The target was a group-specific protein from Bacillales, possibly a single domain of it: MNVEKELREILFCKQLMRDMFSLSIERIEYLGKGTVYMYFAVVSEHAPNVFYRIDKDLDTFRFEKGSWVYAITL

The starting binder was an antibody Fv, with each chain numbered sequentially: VH: QVQLVQSGAEVKKPGASVKVSCKASGYTLTYLHVSWVRQAPGQGLEWMGWIRSYFDRTNYAQKLQGRVTMTTDTSTSTAYMELRSLRSDDTAVYYCARIQDIEMNAFGLWGRGTLVTVSS VL: DIQMTQSPSSVSASVGDRVTITCRASQGISTNLAWYQQKPGKAPKLLIYANDKLQSGVPSRFSGSGSGTDFTLTISSLQPEDFATYYCQQNYRGKTTFGGGTKVEIK

The predicted pose of the binder on its target:
Amino acid sequence: MNVEKELREILFCKQLMRDMFSLSIERIEYLGKGTVYMYFAVVSEHAPNVFYRIDKDLDTFRFEKGSWVYAITL
Amino acid sequence: QVQLVQSGAEVKKPGASVKVSCKASGYTLTYLHVSWVRQAPGQGLEWMGWIRSYFDRTNYAQKLQGRVTMTTDTSTSTAYMELRSLRSDDTAVYYCARIQDIEMNAFGLWGRGTLVTVSS
Amino acid sequence: DIQMTQSPSSVSASVGDRVTITCRASQGISTNLAWYQQKPGKAPKLLIYANDKLQSGVPSRFSGSGSGTDFTLTISSLQPEDFATYYCQQNYRGKTTFGGGTKVEIK
């Protein structure tokens, strides 16, 4: 019953990602979470969606060619 | 676009502390993300660490752990690096730098540098 | 911590030469490697990020290659403005280290 806390964590991750993106993105969508990672899609007007997952240490991984590759620590 | 403006040169004695500032200007960010790199005269680049303004999250180079403190003031869009117990081999130009994009995990933006001289 | 071994420490070259600079990481860093150029009295300038991606405004004579632990910066035809010191940087998993630098000098 921590819906409010979970929503805060989602919004926080979205804002961190947005602060680290250029002006080309349209929105960041939360896709859900597993045990270790929260999953997001970055939607851009002129490019395919790019998928990220973020752990509790804010290590961020991008999905590339069938695997998750380290991108950046937020 | 965003610019990083650093404080002026400093002269310190061994054992003192120095606090260098780095102001981000150009447009408002919710969180500050700043990295610090130093370069002793005639030497290479040495990463010191980074700070994120969210809960002042830090990650310091192991060599400097215990001597360095990085902080932010989001109301002024300014990051600070404090180095304590200065020694003569801390004489260097101190740079702040920033990653501009999550897809470019590299320092695309640098301050002009702040010379800190530590001498008797 | 990840150690970056950059070589050579210096190279003497002429305008038009092909120059190759290498960096080796002490453990795998995938493609999380950047290259910088620095001229005296100036802040470093980003040339290459993510191993092989050219920063905007950087001439195409600069290229990066490699993956995992072994990385190379190549200047295909050295120009007068390319005499500078070059650094590699790993940026894997929240920590960063620089290579020792390579000074490119006129022969």

The site combined a helical stretch of the target (F12 to M20), the adjoining loop at F21 and S22, and several strands, notably the C-terminal one leading to L74. Heavy-chain CDR-H1 lay against the helix, CDR-H2 reached both the helix and the C-terminus, and CDR-H3 packed on target M20, F21 and I72. Light-chain CDR-L3 met target Y70 and formed a salt bridge with D59. All structures and effects on binding described here came from computation rather than experiment. Each mutant was compared with its parent, the best design up to that point.

The first mutant was heavy-chain I99V + light-chain S30Q. The isoleucine had packed on target M20 and I72, while the serine only grazed V69. The pair was expected to help, and became the parent. Valine kept only the I72 contact, but glutamine packed on V69 and hydrogen-bonded to the Y70 backbone, as did light-chain N32. Better engagement of this strand may explain the gain, though the mutations were not separated.

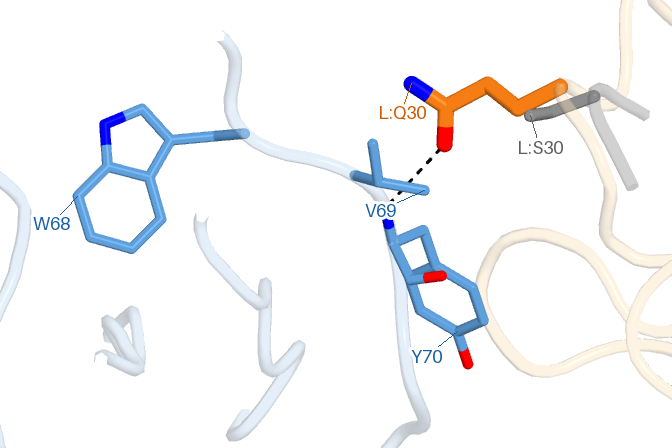
Light-chain S30Q near target W68, V69 and Y70, with the old side chain gray, the new one orange and target residues blue. These views use one predicted model apiece and draw its polar contacts as dashes; some don't hold up in repeat predictions, and the text doesn't count them.

Light-chain Y92H replaced a tyrosine that packed on target Y70. Predicted binding was essentially unchanged, and the parent was kept. Histidine still lay against Y70, suggesting that a smaller ring could serve, although light-chain R93 lost its salt bridge with target D59.

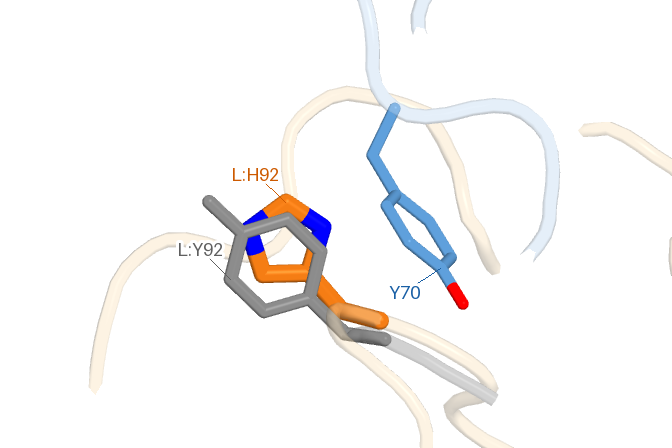
Light-chain Y92H beside target Y70.

Heavy-chain R57S shortened an arginine that hydrogen-bonded to the backbone of target L74. This was expected to hurt badly. Serine made no stable contact, probably being too short to reach the C-terminus, and new packing by heavy-chain L32 on target D19 and M20 did not compensate.

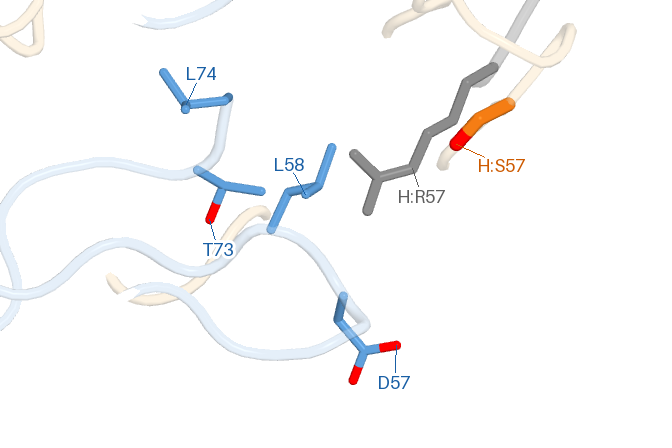
Heavy-chain R57S with target D57, L58, T73 and L74.

Heavy-chain R57T + light-chain G94D changed that arginine along with a glycine whose backbone bonded to target Y70. The combination was also expected to hurt considerably. Threonine lost touch with the target, and aspartate packed on T73 without the glycine's bond. Losing the arginine could have sufficed, so the aspartate's effect remained unclear.

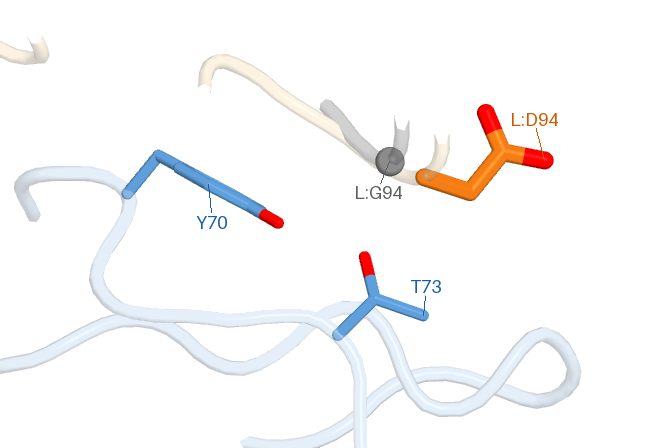
Light-chain G94D beside target Y70 and T73.

Heavy-chain V99I + I102L restored the original residue against target I72 and altered an isoleucine that packed on M20, F21, Y52 and I72 and shared a backbone hydrogen bond with M20. The changes were expected to hurt. Leucine kept the same packing partners, but its backbone bonded to target R62 and no longer to M20. This hydrophobic patch may have suited isoleucine's branching better, though V99I could have contributed.

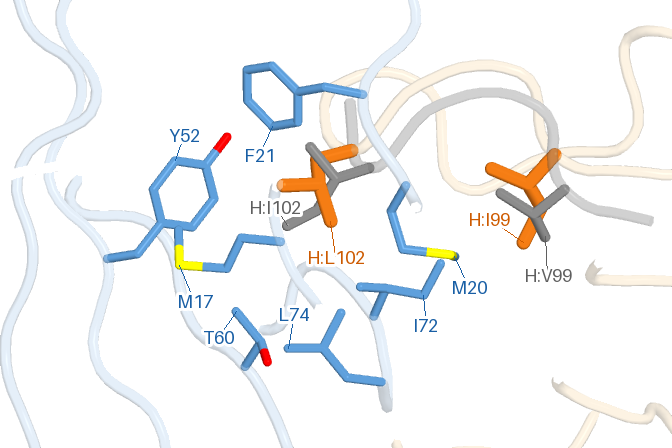
Heavy-chain V99I + I102L among target M20, F21, Y52 and I72.

In heavy-chain N105M, the outgoing asparagine had hydrogen-bonded to the backbone of target A71 and packed on A71 and I72. The substitution was expected to hurt. Methionine preserved the packing but not the bond, which suggested that the exposed backbone needed a polar partner.

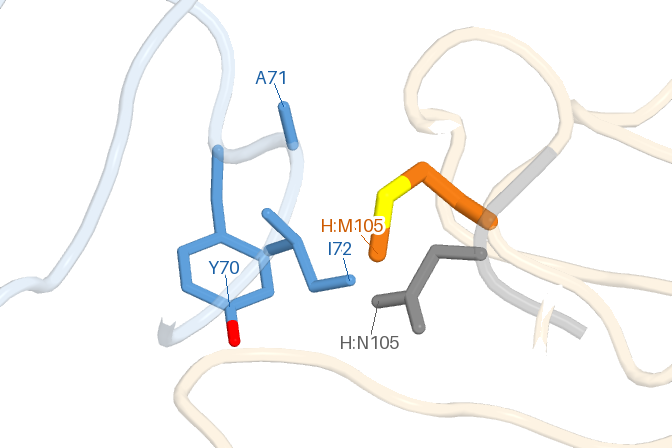
Heavy-chain N105M beside target Y70, A71 and I72.

Heavy-chain R52L + N105S changed the same asparagine and an arginine that bonded to the target T73 backbone and packed on L74. Together they were expected to hurt severely. Leucine still touched L74, but serine scarcely reached A71 or I72, and the binder shifted on the target. Removing hydrogen bonds from both positions plausibly loosened its hold on the strand.

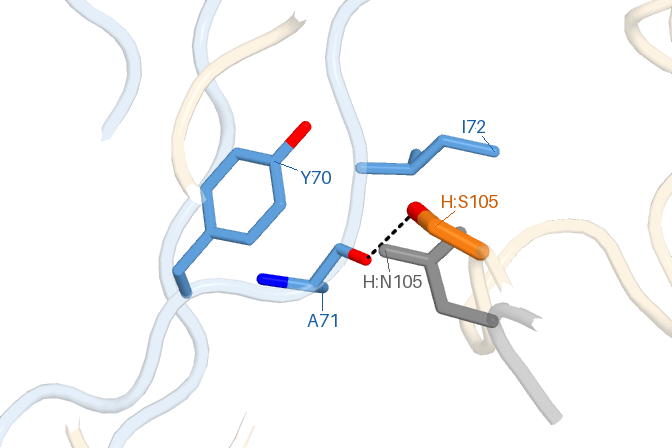
Heavy-chain N105S near target Y70, A71 and I72, with the old binder laid onto the new pose.

Heavy-chain Y54I + light-chain Q30Y replaced a tyrosine resting on target F12 and L16 and the glutamine that engaged V69 and Y70. They were expected to hurt a great deal. Isoleucine retained only L16, the new tyrosine found no lasting contact, and light-chain N32 lost its bond to Y70. Undoing the light chain's earlier gains was a likely cause, but was not isolated.

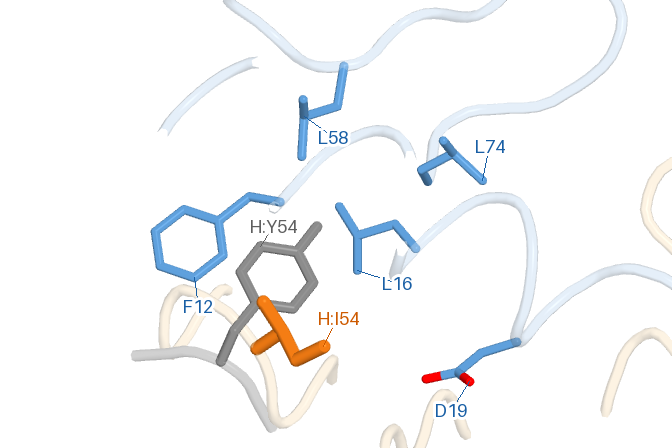
Heavy-chain Y54I with target F12, L16, D19, L58 and L74.

Heavy-chain Y54P + R57Y removed both the tyrosine on target F12 and L16 and the arginine bonded to L74. This mutant was expected to hurt markedly. Proline touched only F12, and the new tyrosine packed on target L58 without bonding to L74. Bulk apparently could not replace the arginine, and proline may also have constrained the loop.

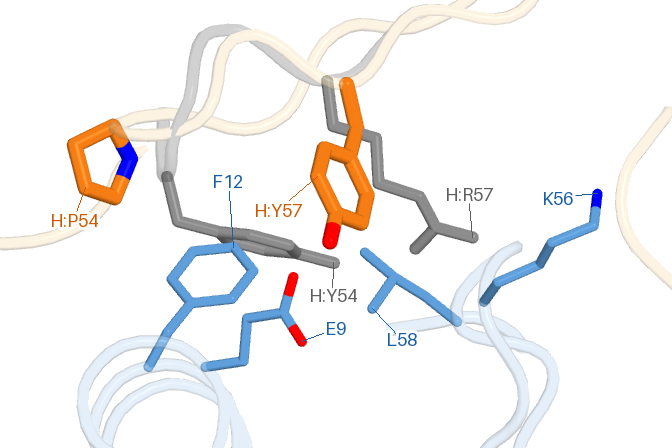
Heavy-chain Y54P + R57Y near target E9, F12, K56 and L58, with the old binder laid onto the new pose.

Heavy-chain Y31N + R57K exchanged a tyrosine packed on target L16 and, again, the arginine bonded to L74. The exchange was expected to hurt. Asparagine merely brushed target L16 and D19, and lysine held no steady contact. Positive charge alone seemed unable to reproduce the guanidinium group's bond, although the lost aromatic packing may have mattered too.

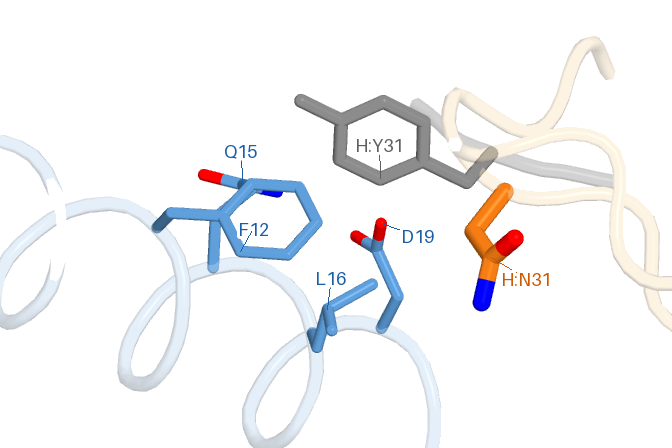
Heavy-chain Y31N against target F12, Q15, L16 and D19.

Heavy-chain R52N + N105R revisited the residues bonded to the backbones of target T73 and A71, respectively. These mutations were expected to hurt. The new asparagine bonded to the L74 backbone, while the new arginine bonded to the Y70 backbone and formed a salt bridge with target E64. However, it also approached the like-charged target R62, and heavy-chain I102 lost its bond to M20. Those costs, with the missing A71 bond, may have outweighed the gains.

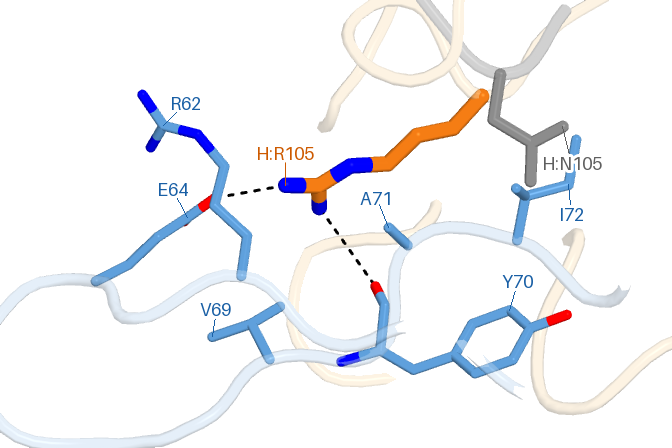
Heavy-chain N105R with target R62, E64, Y70, A71 and I72.

Heavy-chain R57I put a branched hydrophobic residue in place of the arginine bonded to target L74. It was expected to hurt greatly. Isoleucine made no persistent contact, and light-chain Q30 lost its hold on target V69 and Y70. Heavy-chain R52 moved its bond from T73 to L74, but this was apparently no substitute.

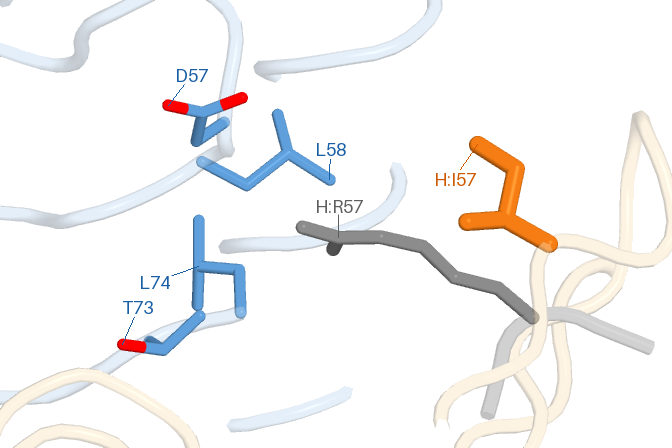
Heavy-chain R57I with target D57, L58, T73 and L74.

Heavy-chain H33Y + Y54W enlarged two rings, the first packed on target M20 and the second on F12 and L16. The pair was expected to make little difference, so the parent stood. Both rings kept their partners, and tryptophan also reached target L74. There seemed to be room for larger aromatics, but no net reward.

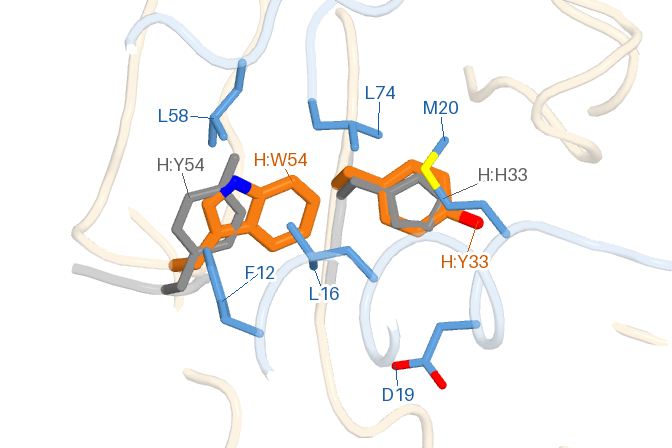
Heavy-chain H33Y + Y54W near target F12, L16, M20 and L74.

Heavy-chain D101S replaced an aspartate that packed on target S22 and hydrogen-bonded to its side chain and backbone. This was expected to help, and the mutant became the parent. Serine kept only the packing, while heavy-chain L32 gained contact with target M20, and heavy-chain H33 packed on I72 and bonded to the T73 backbone, which heavy-chain R52 released. A small, neutral residue may have been cheaper to bury, letting neighbouring loops settle closer.

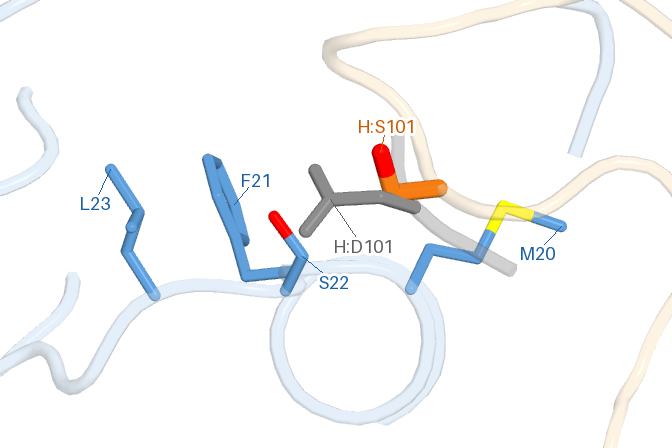
Heavy-chain D101S beside target M20, F21, S22 and L23.

Heavy-chain T30N + Y54L changed a threonine that by then had no steady contact and the tyrosine, now lying on target F12, Q15 and L16. The two were expected to help, and were carried forward. Asparagine stayed clear of the target, and leucine packed on L16. Heavy-chain R52 moved from target L74 to bond with the L16 backbone and pack on M20, and heavy-chain F55 gained Q15. The smaller leucine perhaps let CDR-H2 fit the helix better, though it was never tested alone.

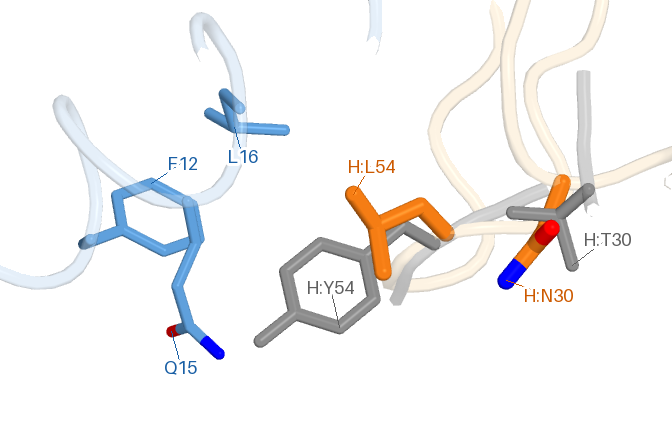
Heavy-chain T30N + Y54L near target F12, Q15 and L16.

Light-chain T31I + Y92R altered a threonine that skimmed target V69 and the tyrosine packed on Y70. They were expected to hurt substantially. Isoleucine packed on V69, but arginine hardly touched Y70. Since histidine had been tolerated there, losing the ring was a plausible cause, although T31I could not be excluded.

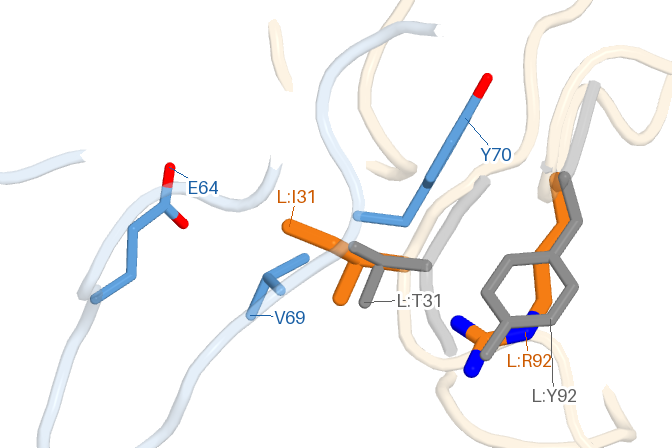
Light-chain T31I + Y92R with target E64, V69 and Y70.

Heavy-chain L54V + N105I replaced the leucine on target L16 and the asparagine that bonded to A71 and packed on I72. The result was expected to hurt heavily. Valine fell out of contact, isoleucine packed on A71 without a hydrogen bond, and heavy-chain R52 lost its bond to L16. The hold on both helix and strand probably suffered.

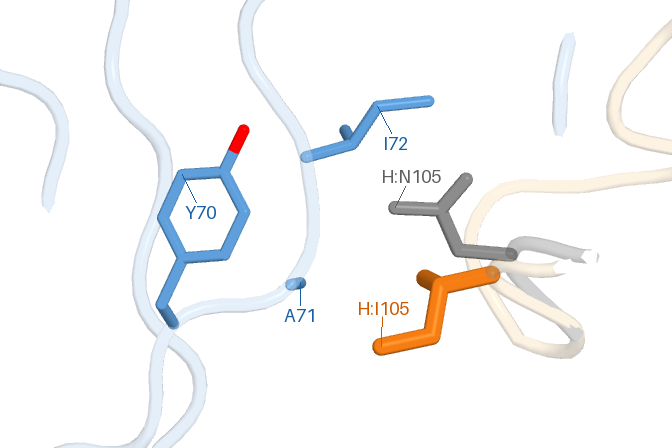
Heavy-chain N105I beside target Y70, A71 and I72.

The best design therefore carried heavy-chain T30N + Y54L + I99V + D101S and light-chain S30Q. It had a confidently modelled interface and was predicted to bind far better than the start: VH: QVQLVQSGAEVKKPGASVKVSCKASGYTLNYLHVSWVRQAPGQGLEWMGWIRSLFDRTNYAQKLQGRVTMTTDTSTSTAYMELRSLRSDDTAVYYCARVQSIEMNAFGLWGRGTLVTVSS VL: DIQMTQSPSSVSASVGDRVTITCRASQGIQTNLAWYQQKPGKAPKLLIYANDKLQSGVPSRFSGSGSGTDFTLTISSLQPEDFATYYCQQNYRGKTTFGGGTKVEIK

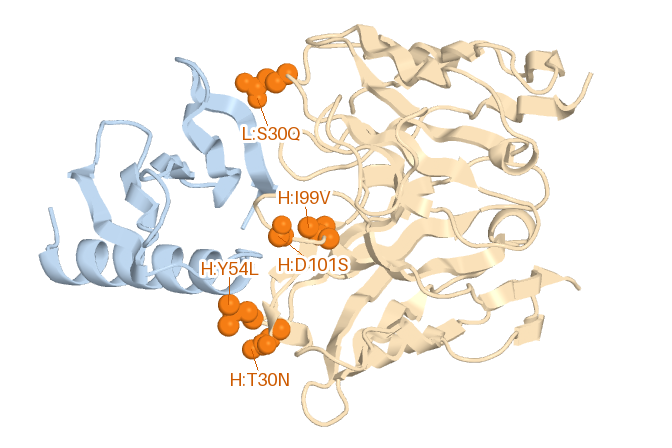
The final complex, with the target pale blue, the binder pale orange and side chains that differ from the start as orange spheres.

Overall, the predictions favored polar side chains able to reach the backbone of the target's C-terminal stretch: heavy-chain R57 at L74, heavy-chain N105 at A71, and light-chain Q30 and N32 at Y70. Every mutant lacking R57 or N105 was expected to hurt, with the clearest evidence from single mutations. Around these bonds, the models favored hydrophobic packing, with heavy-chain I102 among target M20, F21, Y52 and I72, heavy-chain L54 and F55 on the helix, and a ring at light-chain 92 against target Y70. Small, neutral serine was preferred to aspartate at heavy-chain 101, beside target S22. Heavy-chain Y31 and R52 also seemed worth keeping, although they were changed only in pairs. The changes to avoid were chiefly those that shortened the residues bonding to the strand, traded their hydrogen bonds for hydrophobic bulk or, more tentatively, placed a positive charge near target R62.